# A helical minibinder against a NUDIX hydrolase

A tyrosine on a helix of the NUDIX hydrolase from Leptotrichiaceae marks this site, offering a ring to pack against and a hydroxyl for hydrogen bonding. Its partner is a minibinder of 63 residues. Every structure and outcome here is a computer prediction, with nothing measured.

Target sequence: MGIPIKDGFKFLKGAIKYHPTTKVPLEYIIKDDAVCITIFDEDLKKVLLVEQYRPGVDKSTFENVAGIIDPGESPYFAISRELKEETGYNFEDIVDVISMKNPMLVDPYMTQYIHFYAGRLKSNEIIPGETDFDEAEDIKSHWIEIDQIENYLIDMKTLLSVKYFLPILKKMSVKNE

Starting binder: MSEEELVAQAVEEVLEEFDRRGVSPSFAEIMKLVQEKFPDLDPDEQEEIVFDVYNEFQRRKAQ

Predicted structure:
Amino acid sequence: MGIPIKDGFKFLKGAIKYHPTTKVPLEYIIKDDAVCITIFDEDLKKVLLVEQYRPGVDKSTFENVAGIIDPGESPYFAISRELKEETGYNFEDIVDVISMKNPMLVDPYMTQYIHFYAGRLKSNEIIPGETDFDEAEDIKSHWIEIDQIENYLIDMKTLLSVKYFLPILKKMSVKNE
Amino acid sequence: MSEEELVAQAVEEVLEEFDRRGVSPSFAEIMKLVQEKFPDLDPDEQEEIVFDVYNEFQRRKAQ
């Protein structure tokens, strides 16, 4: 258990709503919506994961690229920005870009929805450029074999993304070739 | 006209515009044009048009 907070949150926002029938106060977290993008390699055999520390589990996790949508920013502009910042890949390095039609709620005690995207690296020979991290970030990128991902993942959005998008991308690759 | 038909028509309009300009547009250029031509479409429909156009131009580059 970490250090208890006694003077309120600095970065998290909480609020109360009253249950519509029982009238009891219910606490919840206010968090801005996010995007995530799952990048598969050219051959659809590997997936690009980022490794970073997560305080809720007190360890590093492996996740797809994700980030908060900035004020006034569209979801699809946010995925380009987050991809570049976290991995150094440019959005122009990606082909077969697709999305889930609807964003998904992260947790019913939070306001945050995540918009889901995926694509395929145009060529495995592309070398990513420079990343751009905040002071609170120390992120490493990894290409992980898809048939091994369940050994790496505790992140629900990443596993959902791989399971959902991989069959779709395989069909797109066959039609295009 | 169904939603699918409206999106398909919009995709053709955007492709024809870039073909007329004689350019292979970047993602940002496609996004800008779609927002300018179809400002009243839902964000989901705009996004679908942008991705369909982007993916088509990427397919052309691979051929």

That tyrosine is the target's Tyr76. The starting binder's second and third helices surround it, and the third continues along a target loop from Ile94 to Ser99. Each mutant is made from, and compared with, the best design so far, called the template.

## Glutamate in place of Met31

Met31, on the binder's second helix, rests against the target's Tyr76 and Phe77. With glutamate here, computed binding goes down. No reliable pose emerges; a carboxylate is probably a poor partner for these aromatic rings.

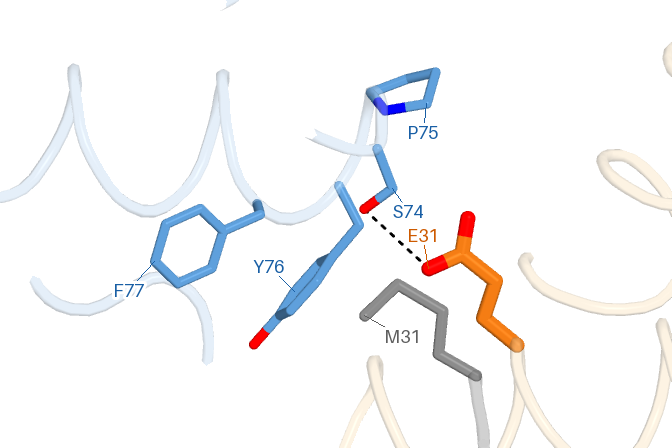
Glutamate (orange) in place of Met31 (gray), with the target's Tyr76, Phe77 and neighbors in blue. These views use one predicted model apiece and draw its polar contacts as dashes; some don't hold up in repeat predictions, and the text doesn't count them.

## Proline in place of Glu47

The binder's Glu47, in the third helix, touches the target's Tyr76 and Tyr117 and hydrogen-bonds to Ser99 and Tyr117. The proline mutant ranks worse, and its placement is uncertain. Proline cannot make those side-chain bonds and may also distort the helix.

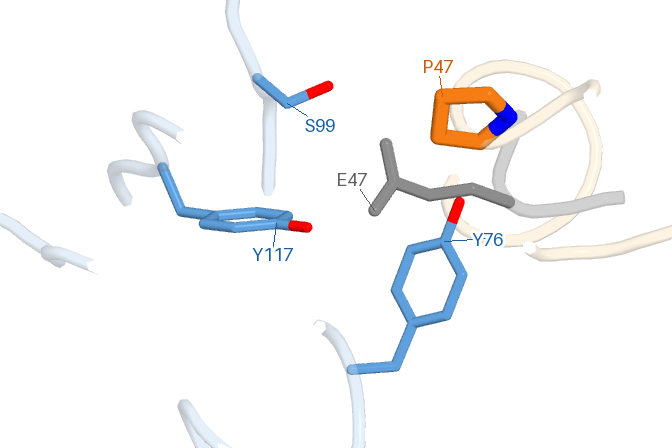
Proline in place of Glu47, with the target's Tyr76, Ser99 and Tyr117.

## Isoleucine in place of Met31

This edit puts a branched hydrophobic side chain where the binder's methionine meets the target's Tyr76 and Phe77. The predicted effect is negative. Without a dependable pose, there are no contacts to explain why.

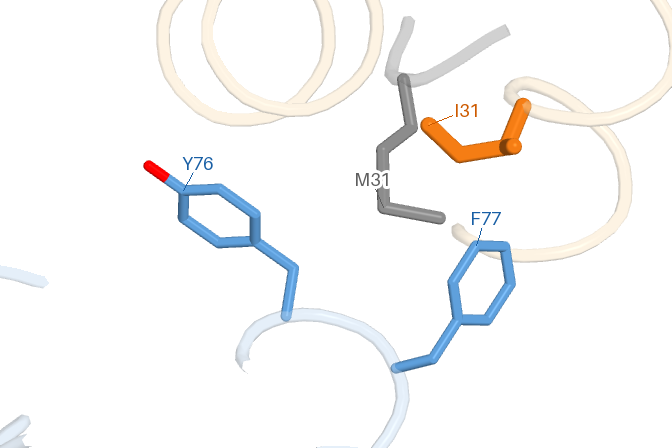
Isoleucine in place of Met31, with the target's Tyr76 and Phe77.

## Glutamate in place of Arg59

Late in the binder's third helix, Arg59 hydrogen-bonds to the target's Asn176. Reversing its charge with glutamate is computed to be unfavorable. The model settles on no clear arrangement, though loss of that bond or repulsion from the target's nearby Asp96 could contribute.

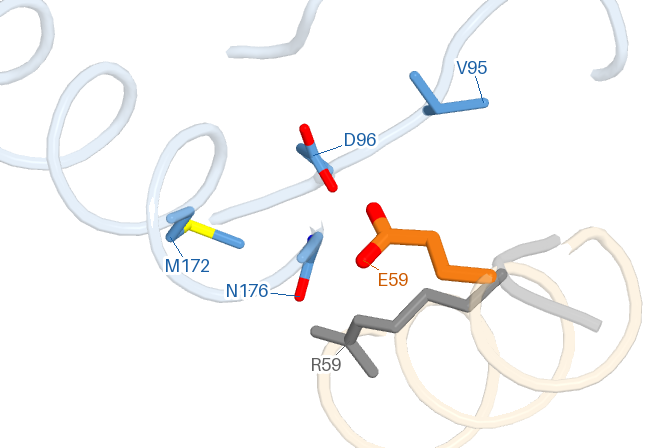
Glutamate in place of Arg59, overlaid on the template's pose beside the target's Asp96 and Asn176.

## Phenylalanine in place of Tyr54

Tyr54, on the binder's third helix, lies against the target's Phe91 and Val97 and hydrogen-bonds to the backbone of Phe91 and Ile94. Phenylalanine removes only its hydroxyl. This mutant is expected to be a far stronger binder and becomes the template.

The ring keeps its packing partners and adds the target's Glu92, while the binder's Asn55 gains contact with the target's Val97. A buried hydroxyl must repay the cost of leaving water, and these hydrogen bonds may not have done so.

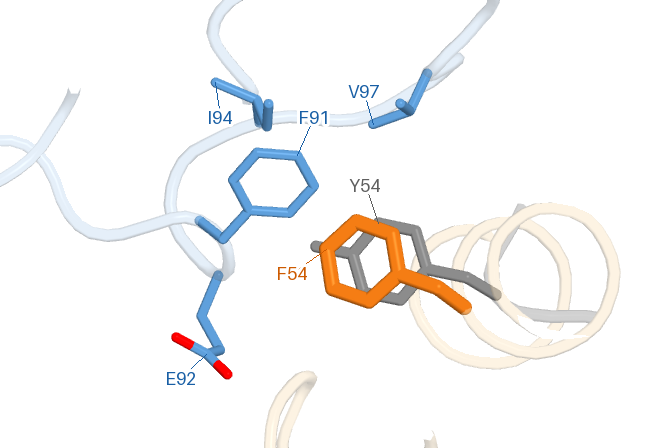
Phenylalanine in place of Tyr54, with the target's Phe91, Glu92, Ile94 and Val97.

## Histidine in place of Arg59

The binder's Arg59 now only grazes the target's Asn176. Exchanged for the shorter, mostly neutral histidine, it gives a mutant that ranks far worse and has no trustworthy pose. So faint a contact hardly explains the loss; arginine's positive charge or its preference for helices may matter more.

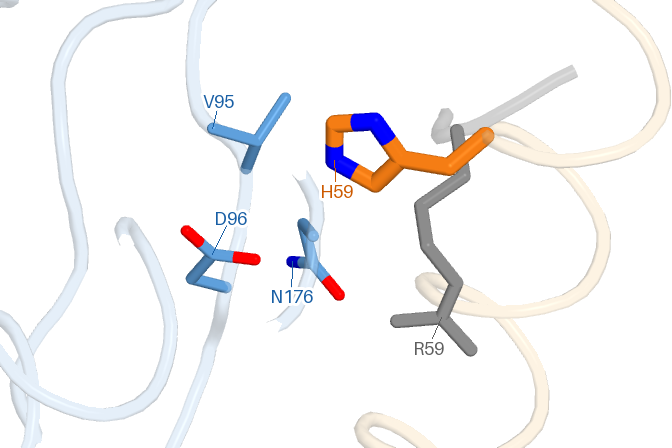
Histidine in place of Arg59, superimposed on the template's pose near the target's Asp96 and Asn176.

## Tryptophan in place of Phe51

Phe51, midway along the binder's third helix, sits among the target's Tyr76, Val97 and Tyr117. With tryptophan, computed binding goes down sharply. The complex is poorly defined, perhaps because the double ring exceeds the available space.

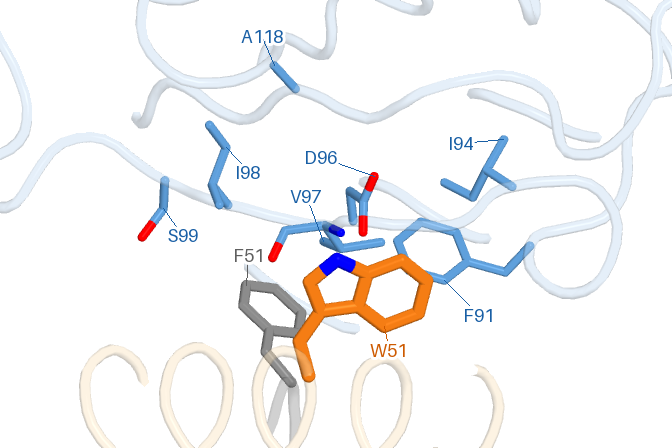
Tryptophan in place of Phe51, overlaid on the template's pose with the target's Phe91, Val97 and Ser99.

## Histidine in place of Phe51

Histidine brings a smaller, polar ring to the same binder position, between the target's Tyr76, Val97 and Tyr117. The predicted effect is strongly negative, and no firm pose results. Ring nitrogens plausibly cost too much to bury in these hydrophobic surroundings.

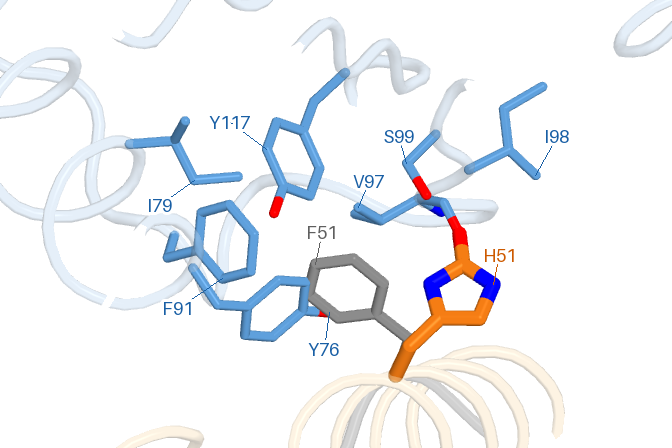
Histidine in place of Phe51, with the target's Tyr76, Ile79, Val97 and Tyr117.

## Tyrosine in place of Glu47

In the current template, Glu47 leans on the target's Tyr76 and Tyr117 and hydrogen-bonds to the latter. Tyrosine here is computed to be highly unfavorable. Its contacts are uncertain, but this result and proline's both suggest that the carboxylate is valuable as a hydrogen-bond acceptor.

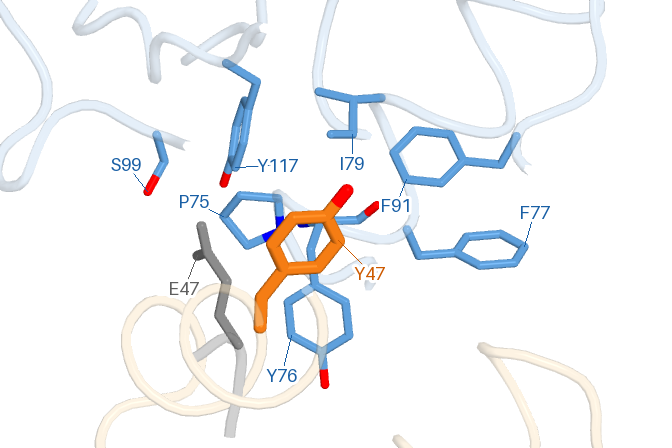
Tyrosine in place of Glu47, set on the template's pose near the target's Tyr76, Ser99 and Tyr117.

## Tyrosine in place of Phe27

Phe27, on the binder's second helix, contacts the target's Tyr76, Ser80 and Phe91, while its backbone hydrogen-bonds to Glu92. Tyrosine adds a hydroxyl. Computed binding goes up substantially, and the edit joins Phe54 in the template.

Tyr27 hydrogen-bonds to the target's backbone at Tyr76 and retains the links to Ser80, Phe91 and Glu92. Elsewhere, the binder's Gln46 and Phe51 gain packing against the target's Tyr76 and Ile79, respectively. The hydroxyl probably finds a well-placed partner and helps seat both helices.

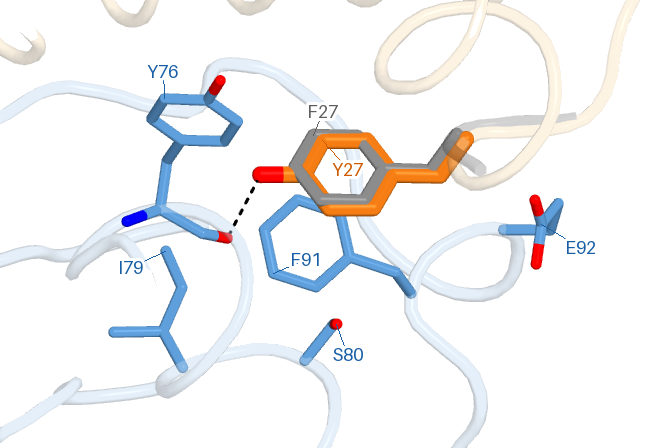
Tyrosine in place of Phe27, with the target's Tyr76, Ser80, Phe91 and Glu92.

## Tyrosine in place of Phe51

The same hydroxyl is added to the binder's Phe51, now surrounded by the target's Tyr76, Ile79, Val97 and Tyr117. The mutant is expected to be a much weaker binder and cannot be placed with confidence. Together with tryptophan and histidine, it points to a pocket intolerant of extra bulk or polarity.

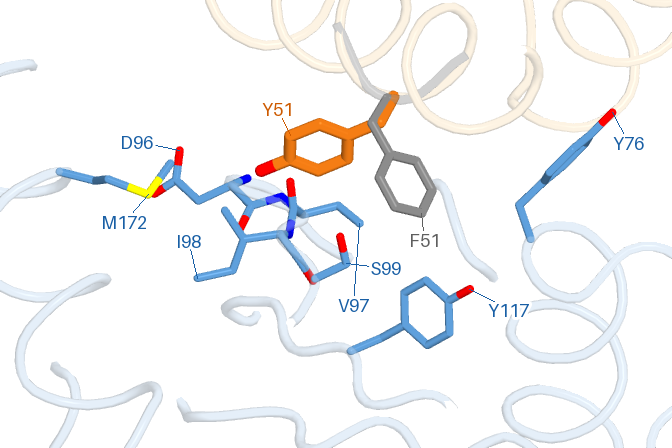
Tyrosine in place of Phe51, superimposed on the template's pose among the target's Tyr76, Val97 and Tyr117.

## Leucine in place of Gln46

Gln46, on the binder's third helix, both touches and hydrogen-bonds to the target's Tyr76. Leucine, similar in size but nonpolar, ranks far worse. The geometry is unresolved, although losing the amide's hydrogen bond is a reasonable explanation.

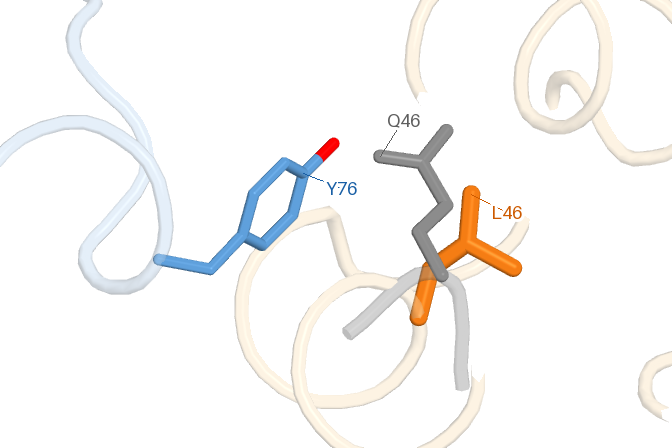
Leucine in place of Gln46, overlaid on the template's pose beside the target's Tyr76.

## Phenylalanine in place of Gln58

From the binder's third helix, Gln58 hydrogen-bonds to the target's backbone at Glu92 and Ile94 and rests on Val95. Introducing phenylalanine has a large negative predicted effect. No convincing pose is found, possibly because the ring covers backbone groups that it cannot hydrogen-bond to.

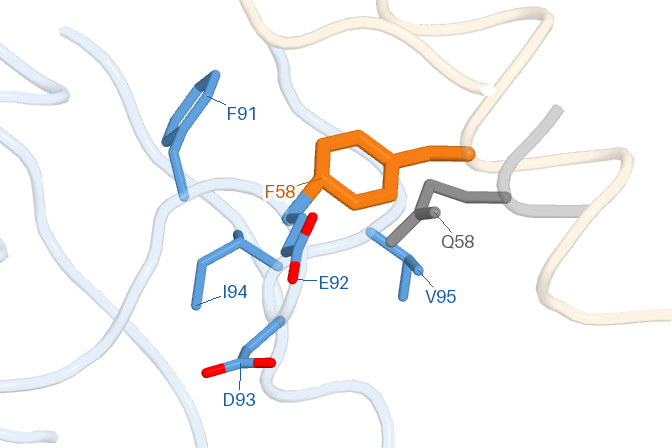
Phenylalanine in place of Gln58, with the target's Glu92, Ile94 and Val95.

## Isoleucine in place of Met31, alongside Tyr27 and Phe54

The binder's Met31 still meets the target's Tyr76 and Phe77, and isoleucine is tried again in the updated template. The mutant ranks better, and the edit is carried forward.

Ile31 touches the same rings, and the binder's Tyr27 gains packing against the target's Tyr76. Since this edit ranks worse in the starting design, its value depends on context. The less flexible side chain may fit only once the other edits have adjusted the interface.

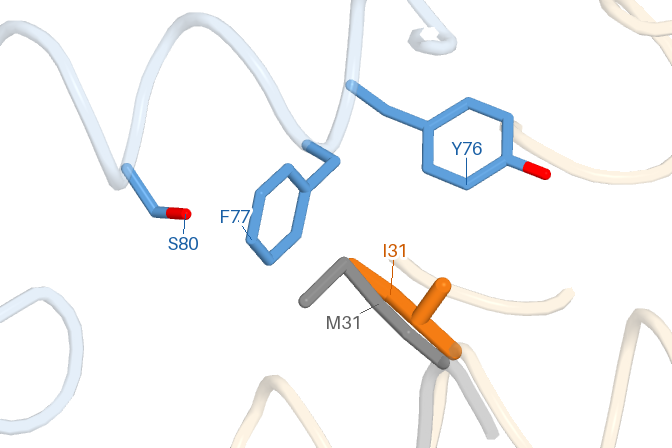
Isoleucine in place of Met31, with the target's Tyr76, Phe77 and Ser80.

## Lysine in place of Ala28

Ala28, on the binder's second helix, makes no consistent contact with the target. With lysine, computed binding is essentially unchanged, and the template keeps alanine. The longer side chain reaches the target's Phe77, but this contact may only offset the cost of restraining a flexible chain.

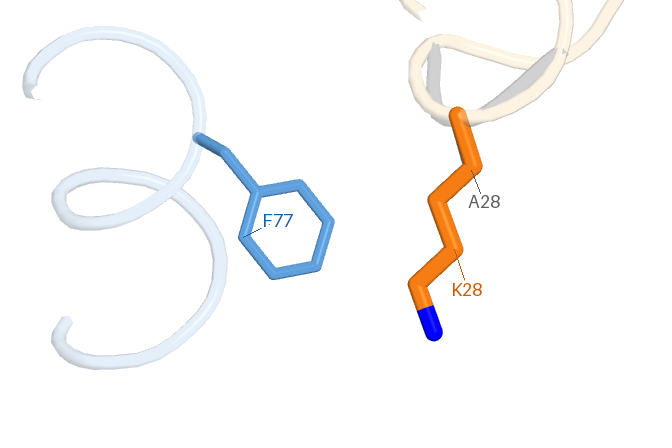
Lysine in place of Ala28, with the target's Phe77.

## Arginine in place of Gln58

Arginine offers a longer, charged side chain where the binder's Gln58 touches the target's Val95 and bonds to the backbone of Glu92 and Ile94. The edit is computed to be strongly unfavorable, leaving the pose in doubt. Like phenylalanine, arginine lacks glutamine's compact pairing of donor and acceptor, which this backbone seems to require.

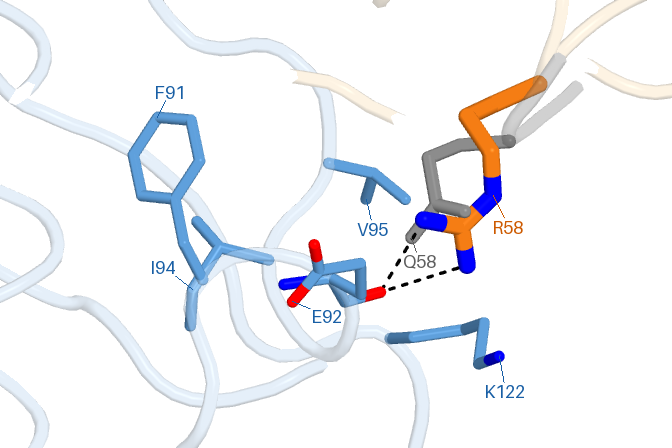
Arginine in place of Gln58, with the target's Glu92, Ile94, Val95 and Lys122.

## Methionine in place of Tyr27

The binder's Tyr27 nestles against the target's Tyr76, Ser80 and Phe91, bonding to the Tyr76 backbone and, through its own backbone, to Glu92. With methionine, a far weaker binder is expected. No pose is assured; a flexible thioether presumably replaces neither the ring nor its hydroxyl.

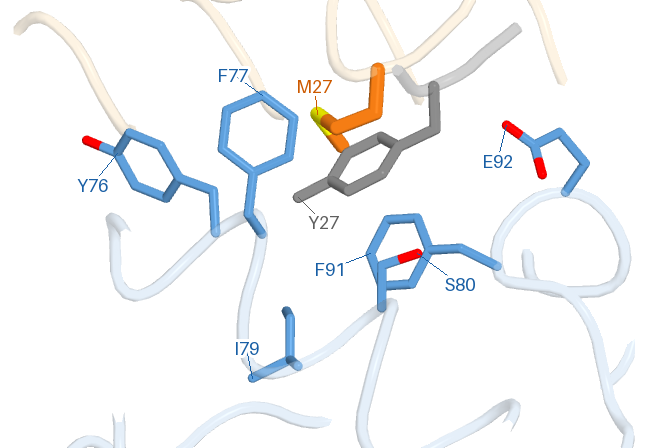
Methionine in place of Tyr27, with the target's Tyr76, Ser80 and Phe91.

## Arginine in place of Asp44

Asp44, early in the binder's third helix, has no persistent partner on the target. When arginine reverses its charge, computed binding goes down steeply and the placement becomes unreliable. Direct contacts do not explain this. Repulsion from the target's Lys101 or a less stable helix start are possibilities.

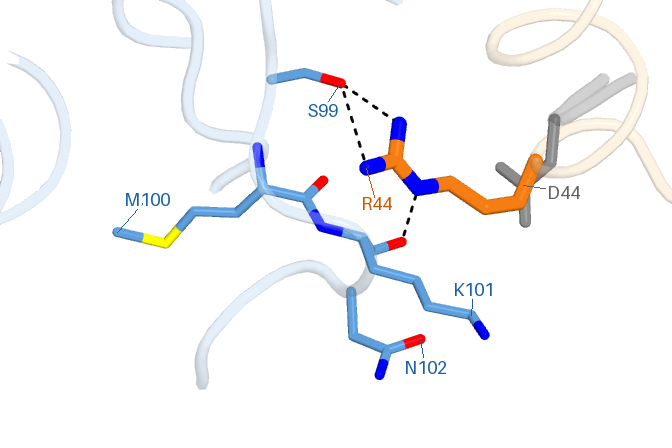
Arginine in place of Asp44, set on the template's pose near the target's Ser99, Met100, Lys101 and Asn102.

## Valine in place of Phe54

The binder's Phe54 presses against the target's Phe91, Glu92 and Val97. Valine, also nonpolar but smaller, ranks much worse and yields no credible pose. Taken with the tyrosine comparison, this suggests that the position needs a ring's reach without a polar tip.

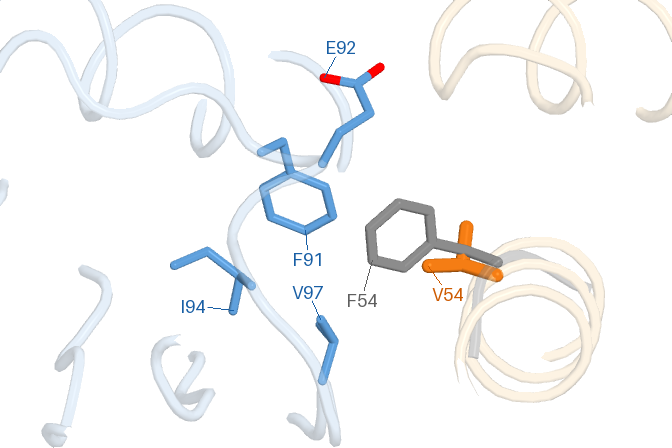
Valine in place of Phe54, with the target's Phe91, Glu92 and Val97.

## The resulting design

The best design has tyrosine in place of Phe27, isoleucine in place of Met31 and phenylalanine in place of Tyr54. It ranks far better than the start, and its interface is predicted with confidence.

Final binder: MSEEELVAQAVEEVLEEFDRRGVSPSYAEIIKLVQEKFPDLDPDEQEEIVFDVFNEFQRRKAQ

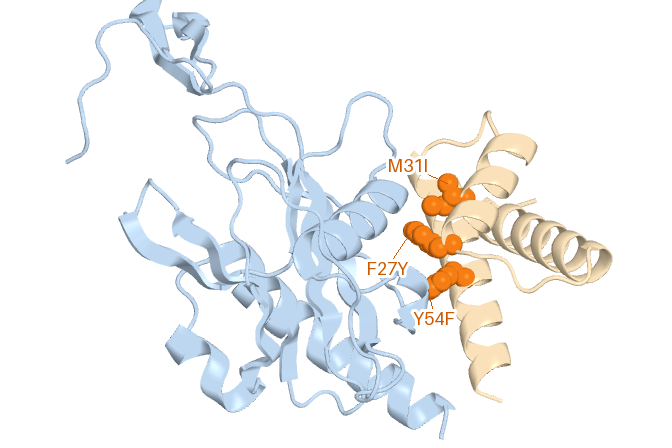
The final complex, with the target pale blue, the binder pale orange and side chains that differ from the start as orange spheres.

## What this target wants

The predictions favor an aromatic core with carefully placed hydroxyls. Binder position 27 prefers tyrosine, which reaches the target's backbone at Tyr76, whereas positions 51 and 54 prefer phenylalanine beside the target's Val97. Binder position 31 suits a hydrophobic side chain against the target's Tyr76 and Phe77, with isoleucine favored in the design that already has Tyr27 and Phe54.

Around that core, the predictions favor keeping specific polar partners: the binder's Gln46 for the target's Tyr76, its Glu47 for the target's Ser99 and Tyr117, and its Gln58 for the target's backbone at Glu92 and Ile94. The binder's Gln35 and Asn55 also form modelled hydrogen bonds, though no mutant tests them.

The computed results argue against larger or more polar rings at binder position 51, giving up the rings at 27 or 54, glutamate at 31 and proline at 47. They also favor leaving the binder's Asp44 and Arg59 as they are, despite how little either touches the target.